# Redesigning an antibody against 8-oxo-dGTP diphosphatase

The target is 8-oxo-dGTP diphosphatase: MSAQPQSQGRKHTEVAVGVLIRPADDALLLSTRPEGKAYAGFWEFPGGKIEAGETVEQALRRELQEELGITIAGAEVWKITEHDYPHALVRLHWCKVTAWSGEFEMREGQEMRWQQLPLDVTPVLPGAMPVLGWLAEERGTPYVAGSAA

The starting antibody Fv, numbered sequentially along each chain, is: VH: EVQLVESGGGLVQPGGSLRLSCAASGFTDDNPIMNWVRQAPGKGLEWVGEIIIVNEDPTTHYAESVKGRFTISRDDSKNSLYLQMNSLKTEDTAVYYCARDMFWGFLGGGGPSDEEPWGQGTTVTVSS VL: DIVMTQTPLSLSVTPGQPASISCKSSQSLEDDLGFNYLNWVLQKPGQSPQRLIYEASNRFSGVPDRFSGSGSGTDFTLKISRVEAEDVGVYYCMQSLILPTFGQGTKLEIK

Folding the sequences together gives this model.
Amino acid sequence: MSAQPQSQGRKHTEVAVGVLIRPADDALLLSTRPEGKAYAGFWEFPGGKIEAGETVEQALRRELQEELGITIAGAEVWKITEHDYPHALVRLHWCKVTAWSGEFEMREGQEMRWQQLPLDVTPVLPGAMPVLGWLAEERGTPYVAGSAA
Amino acid sequence: EVQLVESGGGLVQPGGSLRLSCAASGFTDDNPIMNWVRQAPGKGLEWVGEIIIVNEDPTTHYAESVKGRFTISRDDSKNSLYLQMNSLKTEDTAVYYCARDMFWGFLGGGGPSDEEPWGQGTTVTVSS
Amino acid sequence: DIVMTQTPLSLSVTPGQPASISCKSSQSLEDDLGFNYLNWVLQKPGQSPQRLIYEASNRFSGVPDRFSGSGSGTDFTLKISRVEAEDVGVYYCMQSLILPTFGQGTKLEIK
């Protein structure tokens, strides 16, 4: 009997994504994907893989420290989206983050910008468009800057 | 319905110039990436270049075989894509297609749009 | 540049029989989330290219389920479970990880 059928099986990936909301004005932090990656230059919310044994908050804390140099005070899982492909299952945990310490450092060579709705940065990863729609609905903002994908 | 229509092909001498156009209509989503792809007679497909809008400035990338000679631009007011070809060589003889991004997968928010056409192509012949 | 190598370059198939096309890349097409930026494109005789498969295994809308893609990393396969006359044409793999490049193409013919 094969002990490892997953050699051709699906990858299962959990991702923590940080929706950082600046308390003073509710601005959203977006940053670019760095050169050398797929969709380089596209704007996204920061985050990364949840490693074995981590909670969503632990993963997001680690990723934001690595990418941006900040230490978050906490993370609230707000929305979960799933992408179920034949070769992979990817689940994104969208977390609202409203408090942090430290100074932002662009440790991966990305740009970052604080954004109001509607956004004035482009292009935005289409996967972020539903999240922007939900945020606009929460705020009562008639935001239609791009199509939901 | 989604349409991409290339035009501007023709016969040109080596060393000459030509500008191709791609008119886009009917798209229902924002896809900021447009590509030029060519096919020489009897040969396979070759990516020529892409244009991406990042912030207010477009970003362009080119295949090594055309870098420095070809320039991609957009006119958003006319919903058109252009390929300016200078210092043409006989090996630039091909059918030229425009197309949206070949890949929109997970990072693009799910699967690609059903409306992912290539244009019909326009023929460029570089000959003495 | 990432070099894409297809085998075979030509394939002659009896209608109703399966077909299989291999595509190998000079470096991994897998990102840190496990997605593979490998796509398949078909150009039927006298037509513009059309998309078949994205991210190694996902069919575009309207593509019959007799087409399937598989593989990861550097080794990928397109299979047609039962070839039909309308499937004739040239099949290209194409990477979209960085600066897109195509394989040489595989011509599928009915014998």

Every structure and binding effect here, however plausible, is computed rather than measured.

## Light-chain Leu33 to Thr

In which direction does light-chain Leu33 to Thr push binding? Sharply downward, by prediction. In CDR-L1, the leucine rests against the target's Val15 and Lys49. Threonine is shorter and more polar, so it may lose that packing, though the candidate cannot be placed reliably on the target.

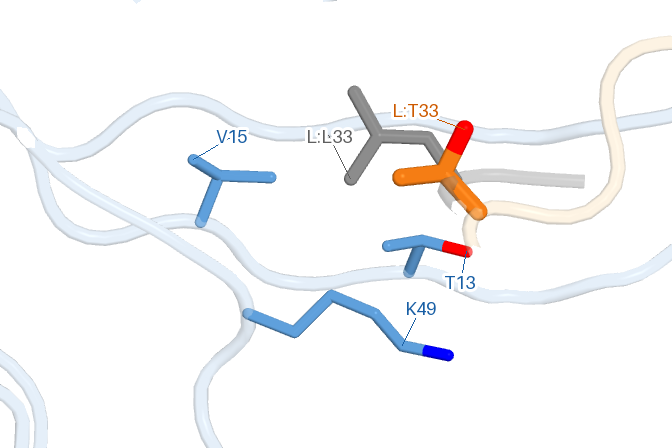
Light-chain Leu33 (gray) to Thr (orange), overlaid on the parent's pose, with target Thr13, Val15 and Lys49 (blue). Dashes in these pictures mark polar contacts in a single prediction; the text follows the consensus of the predictions, so the two can differ.

## Light-chain Glu55 to His

Suppose light-chain Glu55 becomes His: what happens to binding? It is predicted to decrease. This CDR-L2 glutamate only grazes the target's Tyr85 and His87. Its negative charge may matter, but the candidate's pose is too uncertain to tell.

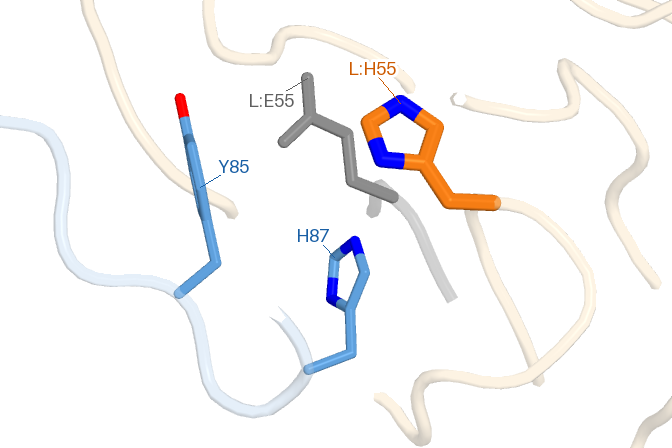
Light-chain Glu55 to His, with target Tyr85 and His87.

## Heavy-chain Pro32 to Met and Phe106 to Gln

Would heavy-chain Pro32 to Met together with Phe106 to Gln hurt binding? Yes, the pair is predicted to hurt. Pro32 in CDR-H1 meets the target's Phe42 and Pro123, while Phe106 in CDR-H3 covers the target's His83, Val90 and Leu92. Polar glutamine may suit that largely nonpolar patch poorly, but no dependable pose emerges, and either mutation could be responsible.

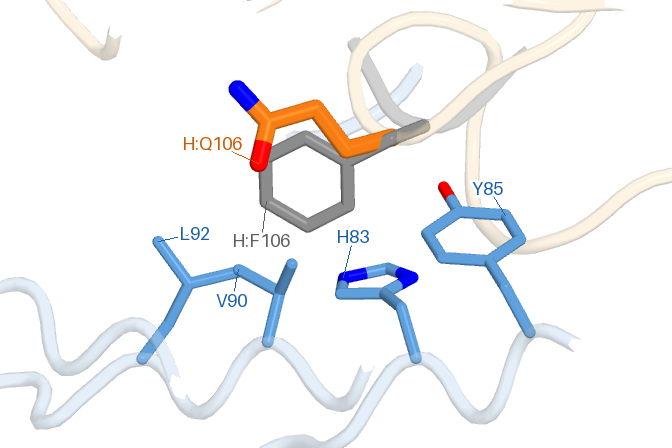
Heavy-chain Phe106 to Gln, with target His83, Tyr85, Val90 and Leu92.

## Heavy-chain Gly108 to Asn and light-chain Glu55 to Tyr

Does heavy-chain Gly108 to Asn with light-chain Glu55 to Tyr strengthen binding? No, modelled binding gets weaker. The CDR-H3 glycine brushes the target's Tyr39 and Pro126, and the glutamate lies near its Tyr85 and His87. Both replacements add bulk, so crowding is possible, although the new contacts are uncertain.

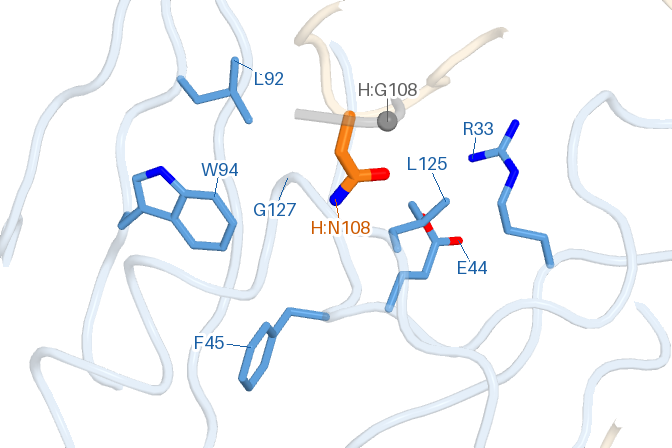
Heavy-chain Gly108 to Asn, overlaid on the parent's pose, with target residues including Arg33, Leu125 and Gly127.

## Light-chain Leu38 to Phe and Asn58 to Val

What happens to affinity with light-chain Leu38 to Phe and Asn58 to Val? Predicted affinity rises, and this candidate becomes the parent. Position 38 in CDR-L1 makes no lasting target contact with either side chain. In CDR-L2, Asn58 skims the target's Tyr85, Pro86 and His87, whereas valine settles against Tyr85, a natural partner for a nonpolar group.

Elsewhere, light-chain Glu55 gains a hydrogen bond to target His87, light-chain Asp32 loses its salt bridge to target Lys37, and some heavy-chain packing rearranges. The valine offers the more visible explanation, but the credit belongs to the pair.

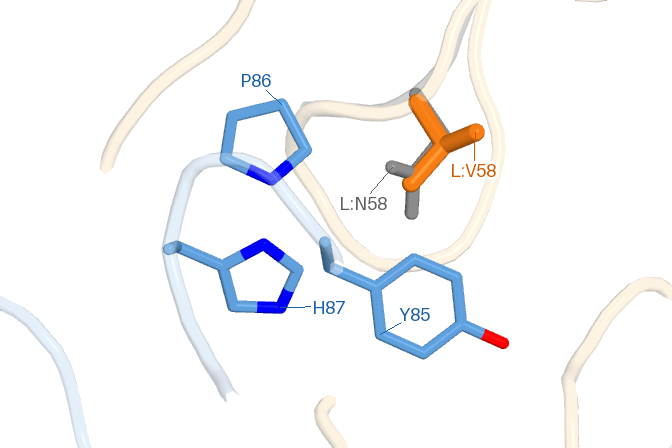
Light-chain Asn58 to Val, with target Tyr85, Pro86 and His87.

## Heavy-chain Phe106 to Trp

Which way does heavy-chain Phe106 to Trp move binding? It is expected to stay about level, so the parent is kept. Phenylalanine now lies against the target's His83 and Tyr85, and the larger tryptophan also reaches Val90 and Leu92. Touching more of the target does not necessarily improve a design.

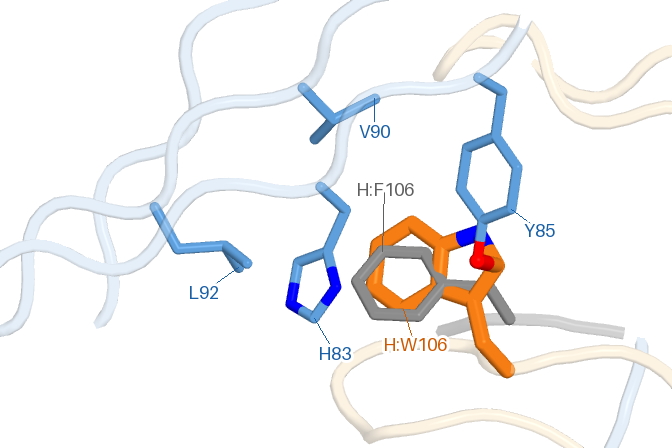
Heavy-chain Phe106 to Trp, with target His83, Tyr85, Val90 and Leu92.

## Light-chain Asp32 to Arg

If light-chain Asp32 becomes Arg, what happens to binding? Computed binding decreases steeply. This CDR-L1 aspartate has only a glancing contact with the target's Lys49. Reversing its charge near a lysine could cause repulsion, though there is no trustworthy pose to confirm it.

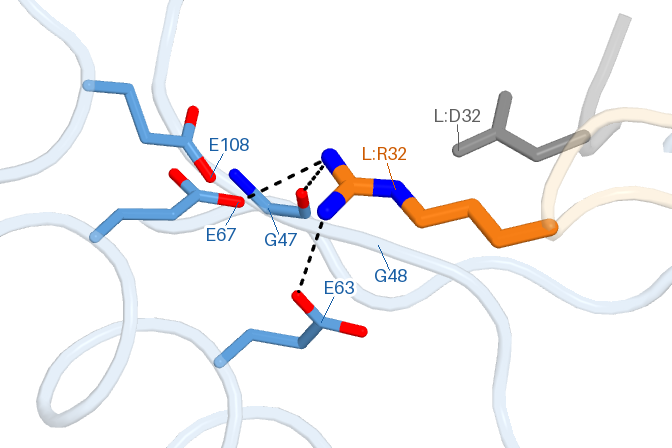
Light-chain Asp32 to Arg, with target residues including Glu63, Glu67 and Glu108.

## Heavy-chain Met102 to Pro and light-chain Val58 to Asn

Would heavy-chain Met102 to Pro with light-chain Val58 to Asn loosen the antibody's hold? Yes, the predicted harm is large, and the pose becomes uncertain. Met102 has no stable target contact, but proline could distort the CDR-H3 backbone. Restoring asparagine may also give up the valine's packing against target Tyr85. The two effects cannot be separated.

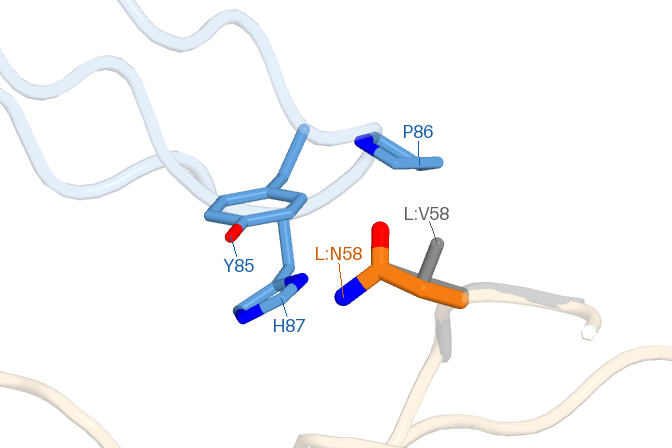
Light-chain Val58 to Asn, overlaid on the parent's pose, with target Tyr85, Pro86 and His87.

## Heavy-chain Thr59 to Tyr

Does heavy-chain Thr59 to Tyr strengthen binding? No, binding is predicted to weaken. The CDR-H2 threonine just reaches the target's Glu35, and the tyrosine has no reliable placement. These contacts do not explain the loss.

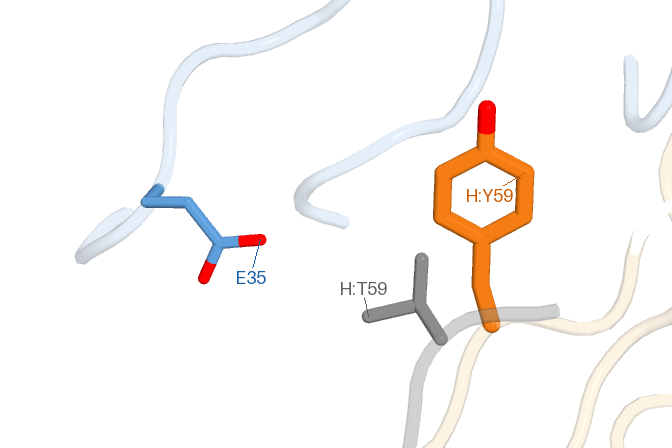
Heavy-chain Thr59 to Tyr, overlaid on the parent's pose, with target Glu35.

## Light-chain Pro100 to Thr

What does light-chain Pro100 to Thr do to affinity? Modelled affinity rises, and the mutation is carried forward. Neither residue at this CDR-L3 position stays in contact with the target, yet the antibody shifts. Heavy-chain Ile33 now meets target Tyr39, and light-chain Leu97 meets target Ala38. Meanwhile, heavy-chain Ile52 leaves target Pro123, and heavy-chain Asn55 lets go of target Trp43. Removing proline's backbone constraint may allow the loops to seat differently.

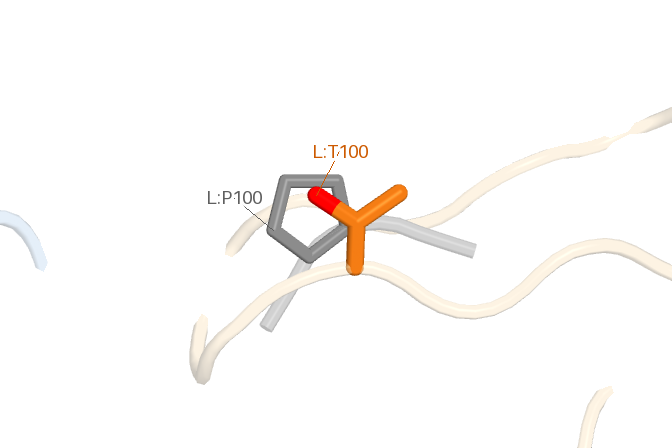
Light-chain Pro100 to Thr, with no target residue near enough to draw.

## Light-chain Phe35 to Tyr

In which direction does light-chain Phe35 to Tyr push binding? Far downward, in the prediction. Either ring at this CDR-L1 position lies against the target's Tyr85 and Val90, but with tyrosine the pose shifts and light-chain Leu33 loses target Thr13. The added hydroxyl may be costly to bury beside nonpolar surface.

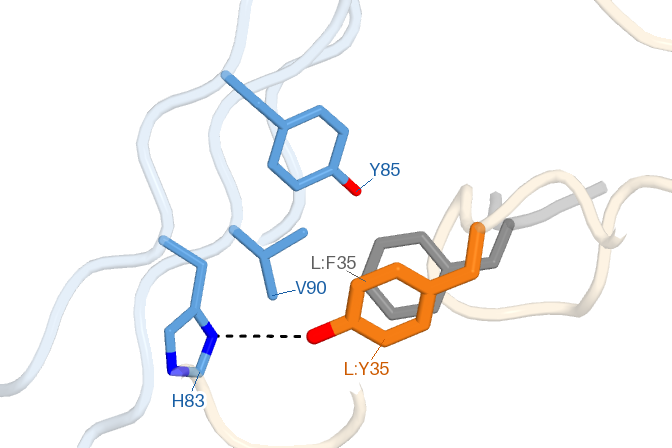
Light-chain Phe35 to Tyr, with target His83, Tyr85 and Val90.

## Heavy-chain Gly109 to Ile and light-chain Ser57 to Asn

Suppose heavy-chain Gly109 to Ile joins light-chain Ser57 to Asn: what happens? Binding is expected to decrease. In CDR-H3, the glycine grazes target His83, while isoleucine only grazes target Tyr39 and Tyr85. Position 57 in CDR-L2 has no persistent target contact before or after. Light-chain Phe35 loses its packing against target Tyr85, suggesting an indirect disturbance from one or both mutations.

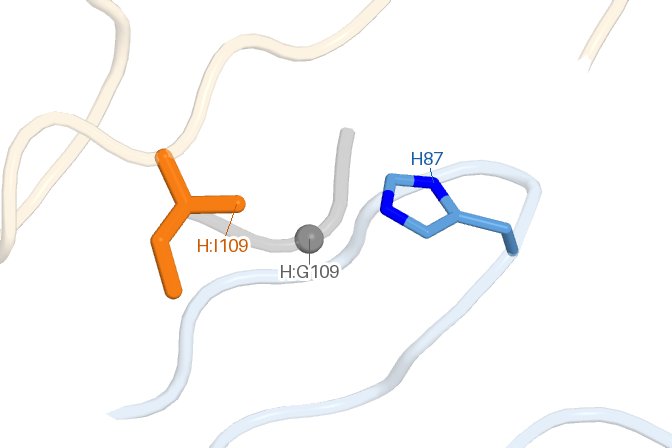
Heavy-chain Gly109 to Ile, with the parent overlaid on the new pose beside target His87.

## Heavy-chain Gly108 to Ser

Would heavy-chain Gly108 to Ser hurt binding? Yes, it is predicted to hurt badly. Glycine lightly touches the target's His83, Pro126 and Gly127. Serine presses against Pro126, and heavy-chain Asn55 gains a hydrogen bond to the backbone of target Thr122. Those gains do not explain the drop. The loop may need a backbone shape that glycine adopts most easily, which would also fit the earlier candidate with asparagine here.

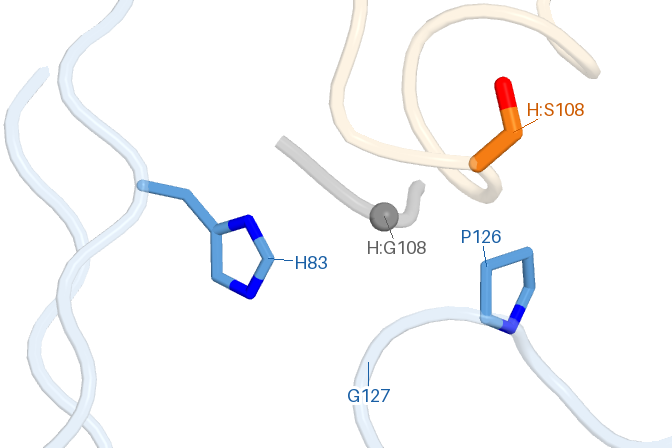
Heavy-chain Gly108 to Ser, with target His83, Pro126 and Gly127.

## Heavy-chain Phe106 to Tyr and light-chain Glu55 to Arg

Does heavy-chain Phe106 to Tyr with light-chain Glu55 to Arg tighten binding? No, computed binding gets much weaker. Position 106 keeps the backbone hydrogen bond it makes to target Tyr85 in this parent, and the backbones of heavy-chain Phe103 and Trp104 gain bonds to target Tyr39. Arginine, however, trades the glutamate's hydrogen bond and packing with target His87 for contact with Tyr85. That is a plausible cause, though neither mutation is tested alone.

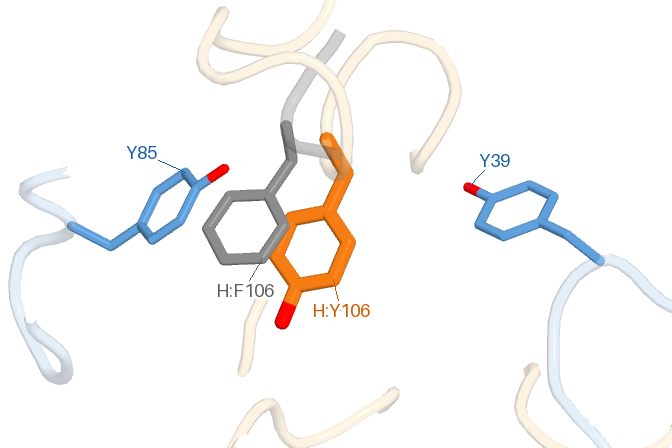
Heavy-chain Phe106 to Tyr, with target Tyr39 and Tyr85.

## Light-chain Tyr37 to Phe and Val58 to Asn

What happens to affinity with light-chain Tyr37 to Phe and Val58 to Asn? Predicted affinity falls. In CDR-L1, phenylalanine keeps the tyrosine's contact with target Ala38 and adds Tyr39. The parent's valine now rests on target Pro86 and His87, while asparagine retains only Pro86. Light-chain Leu33 also loses target Thr13. Poorer packing at position 58 may contribute, but so may the missing hydroxyl at 37.

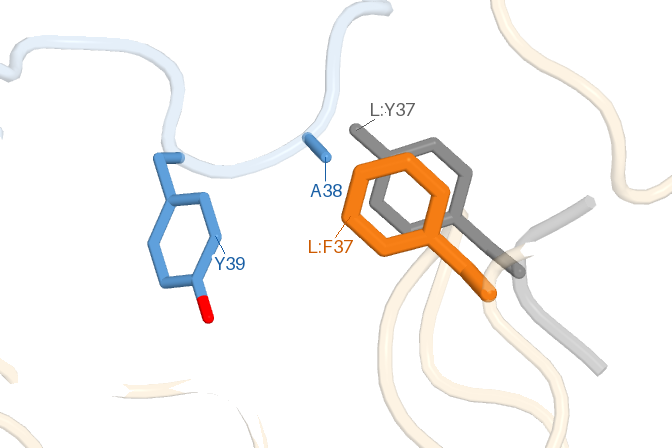
Light-chain Tyr37 to Phe, with target Ala38 and Tyr39.

## Heavy-chain Phe106 to Pro

Which way does heavy-chain Phe106 to Pro push binding? Upward, by prediction, making this candidate the parent. Phenylalanine's backbone hydrogen bond to target Tyr85 gives way to proline packing against the target's His83, Tyr85 and Val90. Heavy-chain Asn55 gains a hydrogen bond to the backbone of target Val121. Light-chain Leu33 loses target Thr13 here too, so that contact seems dispensable.

Tryptophan reaches the same patch without benefit in an earlier parent, so proline's advantage may come from shaping or stiffening CDR-H3.

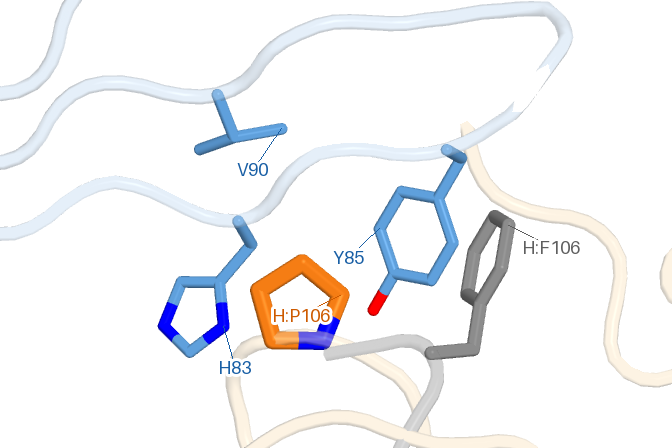
Heavy-chain Phe106 to Pro, with the parent overlaid on the new pose beside target His83, Tyr85 and Val90.

## What the target wants from a binder

The best design carries heavy-chain Phe106 to Pro and light-chain Leu38 to Phe, Asn58 to Val and Pro100 to Thr. It is predicted to bind far better than the start, through a confidently modelled interface.

Its sequence is: VH: EVQLVESGGGLVQPGGSLRLSCAASGFTDDNPIMNWVRQAPGKGLEWVGEIIIVNEDPTTHYAESVKGRFTISRDDSKNSLYLQMNSLKTEDTAVYYCARDMFWGPLGGGGPSDEEPWGQGTTVTVSS VL: DIVMTQTPLSLSVTPGQPASISCKSSQSLEDDLGFNYFNWVLQKPGQSPQRLIYEASVRFSGVPDRFSGSGSGTDFTLKISRVEAEDVGVYYCMQSLILTTFGQGTKLEIK

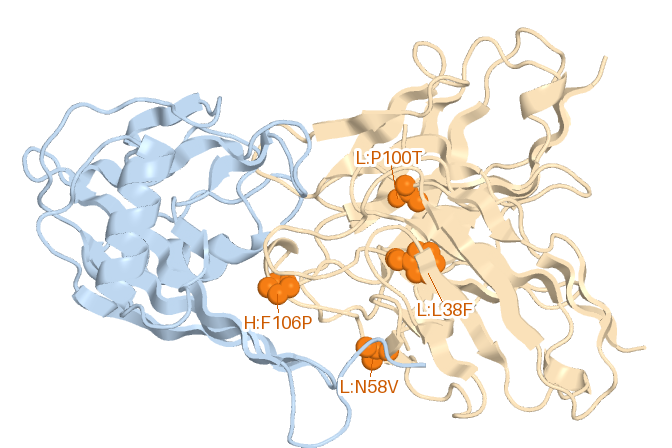
The final complex, with the target pale blue, the antibody pale orange and the mutated side chains as orange spheres.

The predictions favor nonpolar packing along the target's stretch from His83 to Val90, supplied by proline at heavy-chain 106, phenylalanine at heavy-chain 103 and light-chain 35, and valine at light-chain 58. Beside them, light-chain Glu55 provides a hydrogen-bond partner for target His87.

In the modelled complex, heavy-chain Leu107 spans the target's Arg33, Tyr39 and Leu125, light-chain Tyr37 covers target Ala38 and Tyr39, and acidic light-chain Asp32 forms a salt bridge with target Arg33. Heavy-chain Ile52 and Asn55 extend the interface to the target's Phe42, Val121 and Thr122.

The predictions also favor glycine at heavy-chain 108 and threonine over proline at light-chain 100, probably through loop shape. They argue against threonine at light-chain 33, a hydroxyl on light-chain Phe35, a positive charge at light-chain 32, and giving up light-chain Glu55.